An arginine on a strand of the target, an antirestriction protein from Gammaproteobacteria, offered two kinds of contact at once: a charged tip for acidic side chains and a long stem for nonpolar ones. An 83-residue minibinder lay across this strand and its neighbours. Nothing was measured in a lab; every structure and outcome here came from computation.

Target: MAKTNIRQQITDQFIHALEQGTRPWRCTWDQSQTFNIPVNLSTGDDYHGINVAILWAMQLDQKYSTGHWLTYRQAQKLGGQVRKDEHSTPAVFYKAIEKETDEVDADGEAVTEQIRIMRRFNVFNLDQIDGLDAPDPRPRFGFEPIEAVERIVNATGITVLHGGARACYQPNTDIITIPDRDRFSSAADYSVTVLHELAHATKTRDRCNRPKYEASVRKGAYAFEELVAEMTATYAMSALGLHGQTFEDSAGYIDYWLSILKEDQSAIFRAAAQAETAYQWLIGHLRTQETPRAA

Starting binder: MFFFFSSDSGKTAEEEVEEEFREIMEDAQEILDFMKRHGASEESLQQKRELMELMKRLYKNEDGEDFGYDFSFLYYYLLFNPF

Computed backbone of the complex, before any changes:
């Protein structure tokens, strides 16, 4: 019996997509309704991390009309039936379980042993299921999409200076520099660009405290951080119902990303997990700004 | 060409569910073995064994009993803080 390494299989699919010039973590660029963050219809929970990219890729490829997903059993429990001959989409679960050993390293720190569990579970889009209705659309936040981005920026307290020809986050000063707004083709393009730089800002110790990526390839740590930032920005834009193009094209990173993924079958999973954390940190500011129900 | 994770195994959806259950139970056993190697208490080990038995009951619930949750939820709980 052939042994299947689900981690490598998923990594290979991302490698294949990148070799074709496609970035699976991008939502549709359609001007109408964009892909929302995928949701489990039974639990009401958003999907997270790499599963967002996986389910978006399948939604786009199969032209599904909704971002609602269920396991086979969940569909049955709700009174629905997956149609004959429909094929599932493998979502994944990843968990590392660690335990300190009796050993110490050269720095006097306890050595840990870990096992890493990667398991697929099969889901179906609501379009594949008879007998169930899509829920009514609900606003995710109480703000207009462009306003929501401005509120996130303001709530972080990070200084944004306008001017120049480039967007960047400067870690030493905790400042974002971004071109003047009139240099952008749309407010959405400005929004995704500032969110990308905010994603870099989440790396700091007092925010998401991302560990440095230990790459064997030249410039791998920079490329990995760019992957996290790009995924973070696209997840945030999707949650807000927006899409756009950053001011600077990230296509120059594709070869570096390919090198990282070809050498490290865990890299895309770690990038997606870190992007999810950063994304949740950013959009979390919108929930804390909502007016409490008071008399 | 779009990014693509079809489970093009020639299996029915029901066969995929059965395979999924087997794989999840193998993971649960791997976690239990890891806990044993690292000296987990018998109480912790027994708690995980009981969760594994509950997952088996949920999977075999062919008569449609309502347990109030599904085994995706129990799988997450099984993996949560084994020590």
């Amino acid at each position: 019996m052939a042994k299947t390494n689900i981690r490598q299989q998923i990594t290979d699919q991302f490698i294949h997509a990148l070799e074709q010039g496609t970035r699976p973590w991008r939502c549709t660029w359609d001007q109408s309704q964009t892909f929302n963050i995928p949701v489990n219809l039974s639990t009401g929970d958003d999907y997270h991390g790499i599963n967002v990219a996986i389910l978006w890729a399948m939604q786009l490829d199969q032209k599904y009309s909704t971002g609602h997903w269920l396991t086979y059993r969940q569909a049955q429990k709700l009174g629905g039936q997956v149609r004959k001959d429909e094929h599932s989409t493998p979502a994944v679960f990843y968990k590392a379980i660690e335990k300190e050993t009796d050993e110490v390293d050269a720095d006097g720190e306890a050595v840990t042993e870990q096992i890493r569990i990667m398991r697929r579970f099969n889901v179906f889009n609501l379009d594949q299921i008879d007998g169930l209705d899509a829920p009514d659309p609900r606003p995710r936040f109480g703000f207009e999409p462009i306003e929501a981005v401005e509120r996130i920026v303001n709530a972080t307290g990070i200084t944004v200076l306008h001017g120049g020809a480039r967007a960047c986050y400067q870690p030493n000063t905790d400042i974002i520099t971004i071109p003047d707004r009139d240099r952008f083709s749309s407010a959405a393009d400005y929004s995704v660009t500032v969110l990308h730089e905010l994603a870099h800002a989440t790396k700091t110790r007092d925010r998401c405290n991302r560990p440095k990526y230990e790459a064997s390839v030249r410039k791998g740590a920079y490329a990995f951080e760019e992957l996290v930032a790009e995924m973070t920005a696209t997840y945030a834009m999707s949650a807000l119902g927006l899409h756009g193009q950053t001011f600077e094209d990230s296509a120059g990173y594709i070869d570096y990303w390919l090198s990282i993924l070809k050498e490290d079958q865990s890299a895309i999973f770690r990038a997606a997990a870190q992007a999810e954390t950063a994304y949740q940190w950013l959009i979390g500011h919108l929930r804390t700004q909502e007016t409490p129900r008071a008399a | 060409m779009f990014f693509f994770f079809s489970s093009d195994s020639g299996k029915t959806a029901e066969e995929e569910v059965e395979e999924e259950f087997r794989e999840i139970m193998e993971d649960a056993q791997e976690i239990l073995d890891f806990m044993k190697r690292h000296g987990a208490s018998e109480e912790s080990l027994q708690q995980k064994r009981e969760l594994m038995e509950l997952m088996k009951r949920l999977y075999k619930n062919e008569d449609g009993e309502d347990f109030g949750y599904d085994f995706s939820f129990l799988y997450y709980y099984l993996l949560f803080n084994p020590f």

That arginine was R119, and it formed salt bridges with E23 and D27 on the binder's first helix. The binder's third helix covered the target's F93, while its N-terminal phenylalanines reached a patch around the target's I54 and M58.

## Step 1: V17D

With V17D, predicted binding improved. The binder's V17, on the first helix, had rested against the target's Y72. Aspartate kept that contact and added a salt bridge to the target's R73, a charge pairing that valine could not offer and the likely source of the gain. This design became the running best.

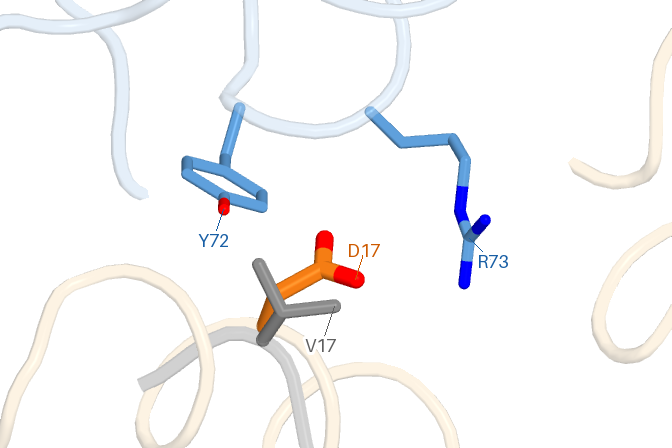
V17D beside the target's Y72 and R73, with the old side chain in gray, the new one in orange and target residues in blue. These views use one predicted model apiece and draw its polar contacts as dashes; the text goes by what most predictions agree on, which may be fewer bonds.

## Step 2: S72Q and F73E

Computed affinity following S72Q and F73E turned out higher. Neither third-helix position had touched the target consistently. The longer glutamine now hydrogen-bonded to the target's Q74 and lay against its F121, while the binder's E73 still had no lasting partner. Glutamine's reach was a plausible explanation, though the edits were not tested separately. Both were carried forward.

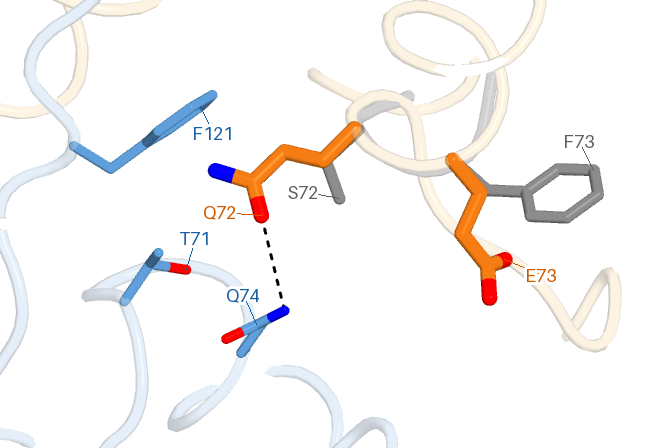
S72Q and F73E with the target's T71, Q74 and F121.

## Step 3: I24V and Y76L

Together, I24V and Y76L were predicted to stabilize the complex. On the first helix, valine retained isoleucine's contacts with the target's R119 and F121. On the third, leucine stayed on the target's F93 but gave up tyrosine's contact with F121. Smaller side chains may have let the helices settle closer, since the binder's I31 regained contact with the target's I117. Both edits joined the running best.

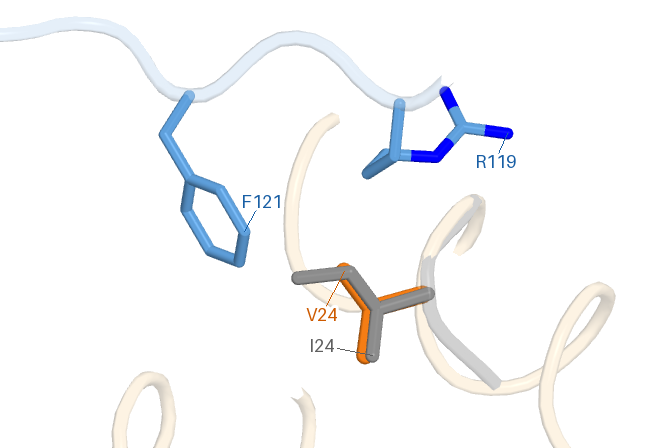
I24V with the target's R119 and F121.

## Step 4: H38Q and Q72M

According to the structural model, H38Q and Q72M greatly decreased binding. Glutamine at binder position 38 reproduced histidine's contacts with the target's K99 and E113, hydrogen bond included. Methionine at 72 lost the hydrogen bonds to the target's N40 and Q74 and only grazed F121. That cast suspicion on the loss of the polar amide, without proving it. Neither edit was kept.

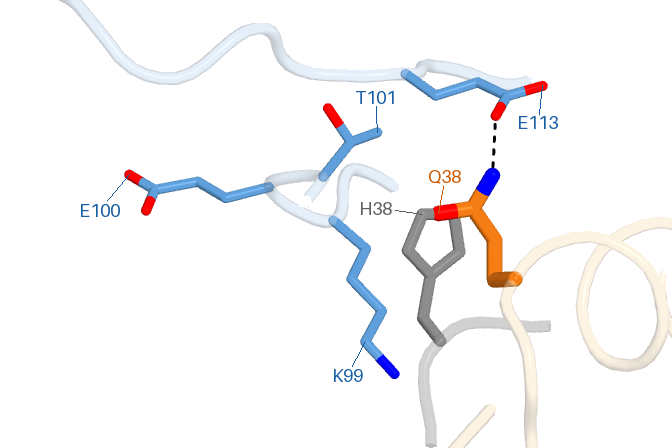
H38Q with the target's K99, E100, T101 and E113.

## Step 5: A13S and L79F

In the prediction, A13S and L79F seemed to hurt binding. Serine sat where the binder's A13 had, placing a hydroxyl against the target's aromatic Y72 and F124. Phenylalanine, on the third helix, kept leucine's contacts with the target's K95 and I117 and added F93 and I97. Despite this wider footprint, the binder's E20 lost its hydrogen bond to the target's N122. The pair was dropped.

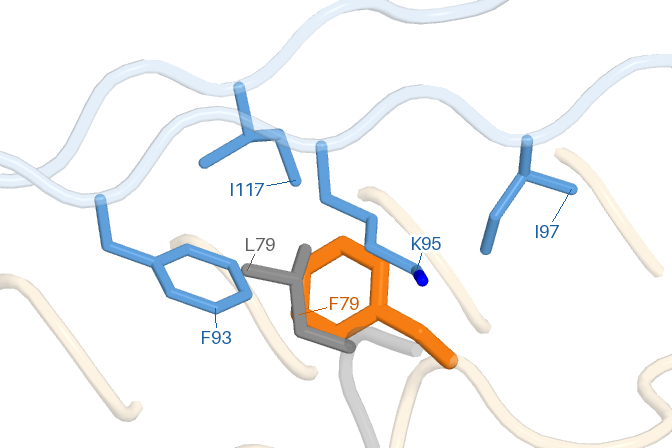
L79F with the target's F93, K95, I97 and I117.

## Step 6: F3T and I31W

With F3T and I31W, the modelled affinity fell sharply. In the N-terminal loop, threonine traded a backbone hydrogen bond to the target's D61 for bonds to its Q13. The binder's I31 had nestled against the target's I97 and I117, but tryptophan found no stable contact. The binder shifted, and its E23 and V24 no longer lay against the target's R119. The large ring may not have fitted, although F3T could have contributed. Both were discarded.

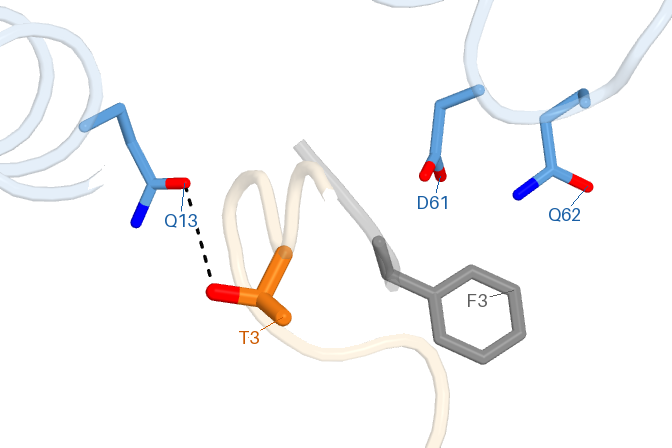
F3T with the target's Q13, D61 and Q62.

## Step 7: F4R and E16Y

With F4R and E16Y, predicted binding weakened. Arginine gave up the contact between the binder's F4 and the target's H16, making a backbone hydrogen bond to Q13 instead. On the first helix, tyrosine still touched the target's N122 but lacked glutamate's hydrogen bond to S88. Either loss might have mattered, and the running best stayed unchanged.

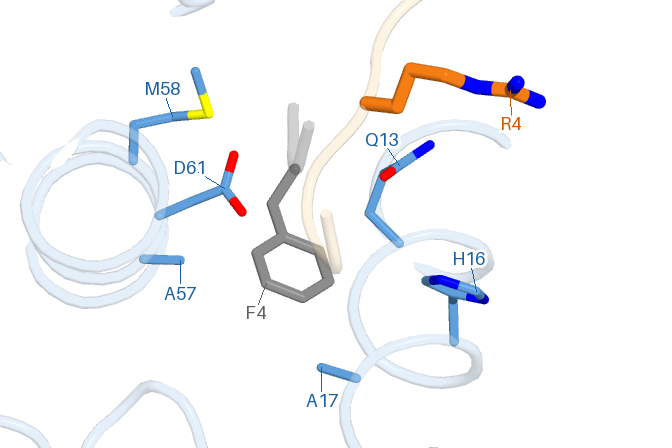
F4R with the target's Q13, H16, A17, A57, M58 and D61.

## Step 8: F5T and E16V

Computed affinity following F5T and E16V turned out much lower. The binder's F5 had filled a largely hydrophobic pocket lined by the target's I10, Q13, F14, I54, A57, M58 and P90. Small, polar threonine held none of these contacts. Valine at 16, unable to hydrogen-bond through its side chain, also lost the link to the target's S88. Emptying the pocket was probably costly, but its share could not be separated. Neither edit was retained.

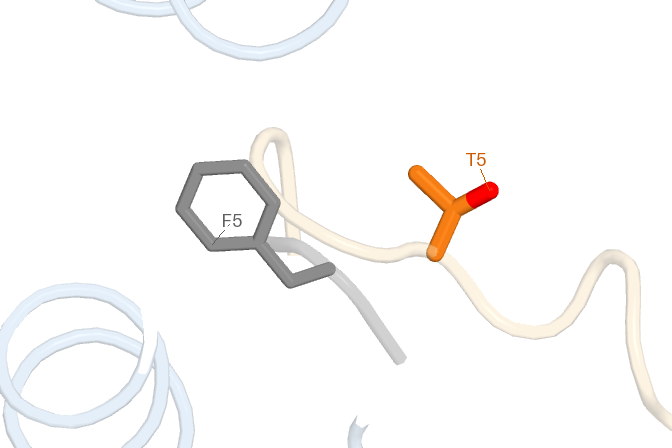
F5T, with the old binder laid onto the new pose and no target residue near enough to draw.

## Step 9: F4Y and E30D

F4Y and E30D left the modelled complex about as stable as before. Like arginine earlier, tyrosine exchanged contact with the target's H16 for a backbone bond to Q13, suggesting that this exchange was tolerable and that E16Y mattered more in step 7. The binder's E30 had only brushed the target's I115 and I117, so shortening it put little at stake. The edits were not adopted.

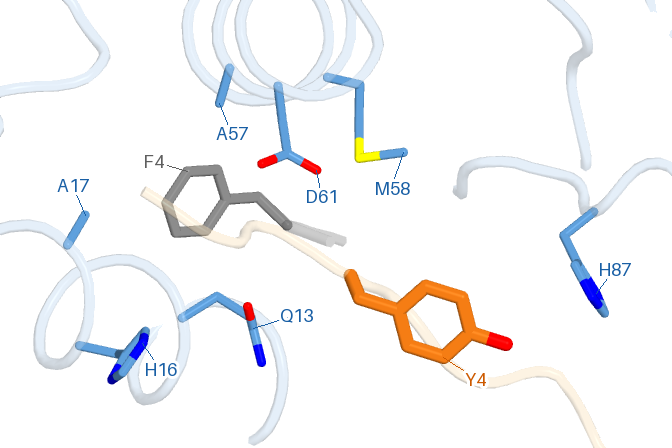
F4Y with the target's Q13, H16, A17, A57, M58, D61 and H87.

## Step 10: L79F

According to the model, L79F alone decreased binding. The ring touched the target's K95 and I117, as leucine had, but the binder's E20, D70 and Q72 each lost a hydrogen bond. Extra bulk may have disturbed how the binder sat, which could also account for step 5. Leucine stayed.

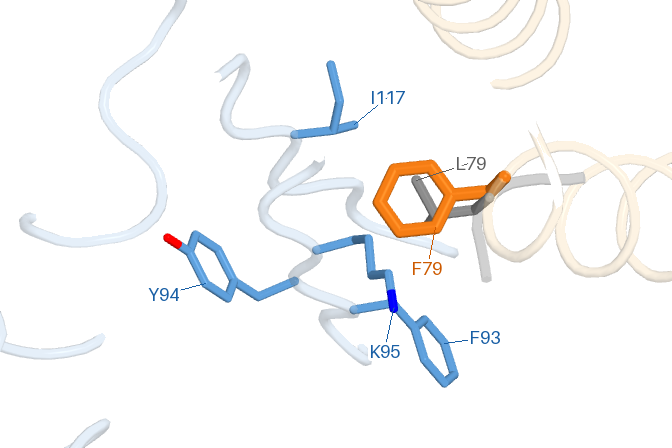
L79F with the target's F93, Y94, K95 and I117.

## Step 11: Y75P and L76Q

Y75P and L76Q seemed to hurt predicted binding badly. The binder's Y75 had covered the target's R119 and F121, and L76 its F93; afterwards, the model could not place the binder reliably. Proline tends to break helices and glutamine is a poor substitute for a nonpolar contact, so either could have undermined the third helix's hold. Both were set aside.

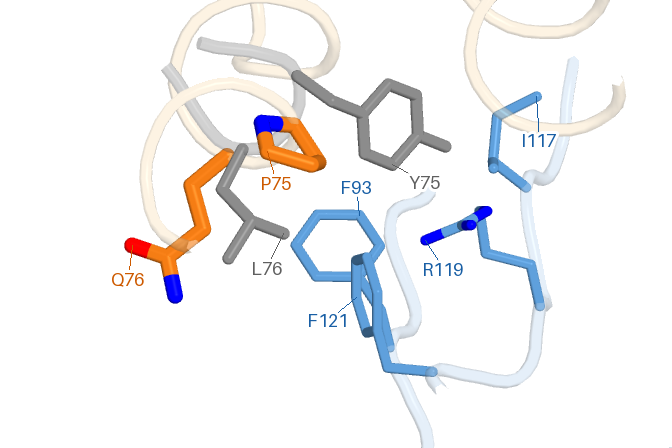
Y75P and L76Q with the target's F93, I117, R119 and F121.

## Step 12: E16D and L79F

With E16D and L79F, the expected affinity fell steeply. Aspartate kept the charge but lost the bond to the target's S88 and scarcely reached N122, while phenylalanine slipped off its K95 and I117. The drop exceeded that of L79F alone, suggesting that side-chain length mattered at binder position 16. The running best stood.

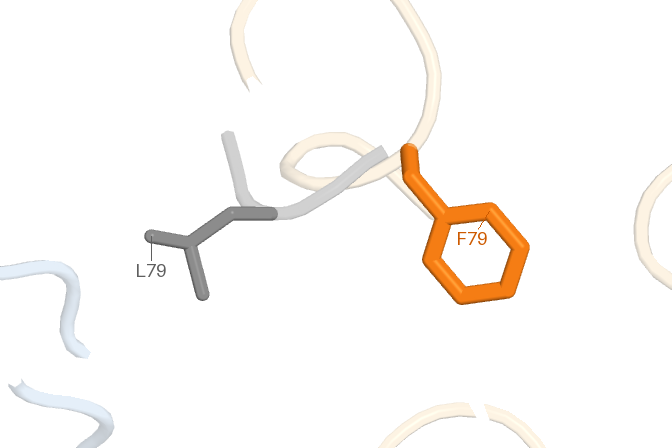
L79F, with the old binder laid onto the new pose and no target residue close enough to show.

## Step 13: F3Y

With F3Y, predicted binding held steady. The binder's F3 had bonded to the target's D61 through its backbone, whereas tyrosine only skimmed Q13 and D61. That bond apparently counted for little, and the hydroxyl found no partner. The edit was not carried forward.

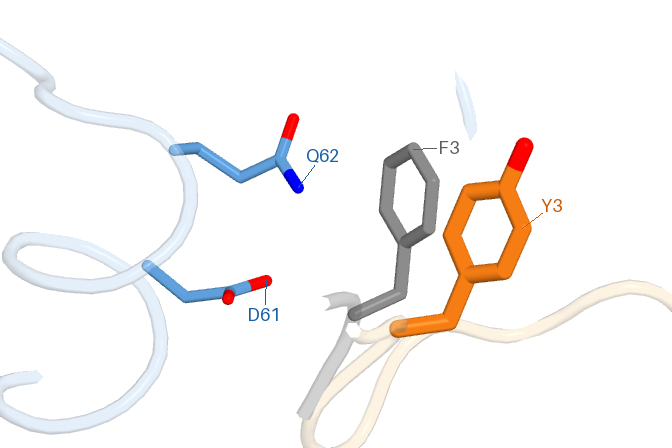
F3Y with the target's D61 and Q62.

## Step 14: E14D

Computed affinity following E14D was essentially unchanged. Both acids rested on the target's Y72 from the first helix, so this contact did not appear to need the extra length. The running best kept glutamate.

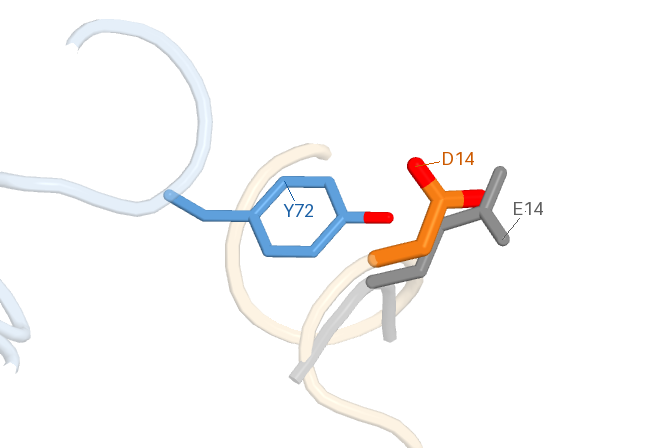
E14D with the target's Y72.

## Step 15: E14D and E16L

E14D and E16L were predicted to destabilize the complex severely. The binder's E14 had touched the target's Y72, and E16 its S88 and N122, but now no dependable pose emerged. Because E14D alone was neutral, the result pointed to leucine, which could not supply the hydrogen bond to S88, or to the combination. Neither was kept.

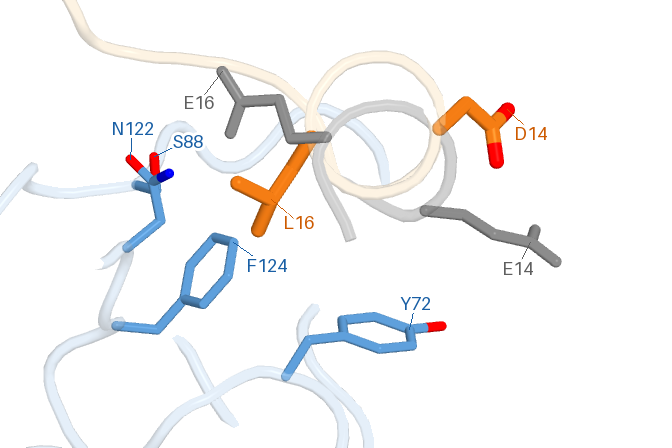
E14D and E16L with the target's Y72, S88, N122 and F124.

## Step 16: Y59F and D70T

According to the structural model, Y59F and D70T increased binding. On the second helix, phenylalanine kept tyrosine's contact with the target's R73 and added a backbone hydrogen bond to it. Threonine, in the following loop, lost aspartate's hydrogen bond to the target's Q74 but lay against R73, Q74 and K77. Less polar side chains may have suited the carbon stems of these residues, even though the binder's Q72 lost its hydrogen bonds. Both edits were kept.

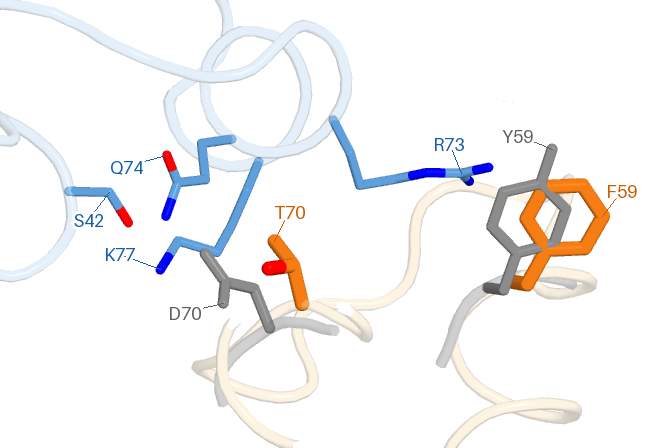
Y59F and D70T with the target's S42, R73, Q74 and K77.

## What the target wanted

The design from step 16 was the overall best, with a confidently modelled interface and far better predicted binding than the start. It carried V17D, I24V, Y59F, D70T, S72Q, F73E and Y76L.

Final binder: MFFFFSSDSGKTAEEEDEEEFREVMEDAQEILDFMKRHGASEESLQQKRELMELMKRLFKNEDGEDFGYTFQELYLYLLFNPF

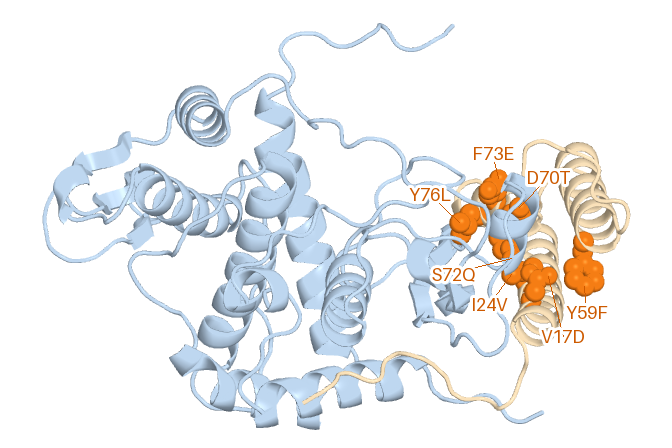
The final complex, with the target in pale blue, the binder in pale orange and side chains that differ from the start as orange spheres.

The predictions favored acids facing the target's basic residues: binder D17 at R73, E73 at K77, and the untested E23 and D27 at R119. They favored a full-length glutamate at binder position 16, reaching the target's S88, and glutamine at 72 over methionine. Binder F59 and T70, introduced together, suited the target's R73 helix.

For packing, the favored designs had binder F5 in the hydrophobic pocket, Y75 over the target's R119 and F121, and modest aliphatic side chains at 24, 31, 76 and 79. Conservative changes at 3, 4, 14 and 30 made little difference. The clearest thing to avoid was phenylalanine at 79. Paired edits also argued against replacing E16, shrinking F5, enlarging I31, or putting proline and a polar residue at 75 and 76.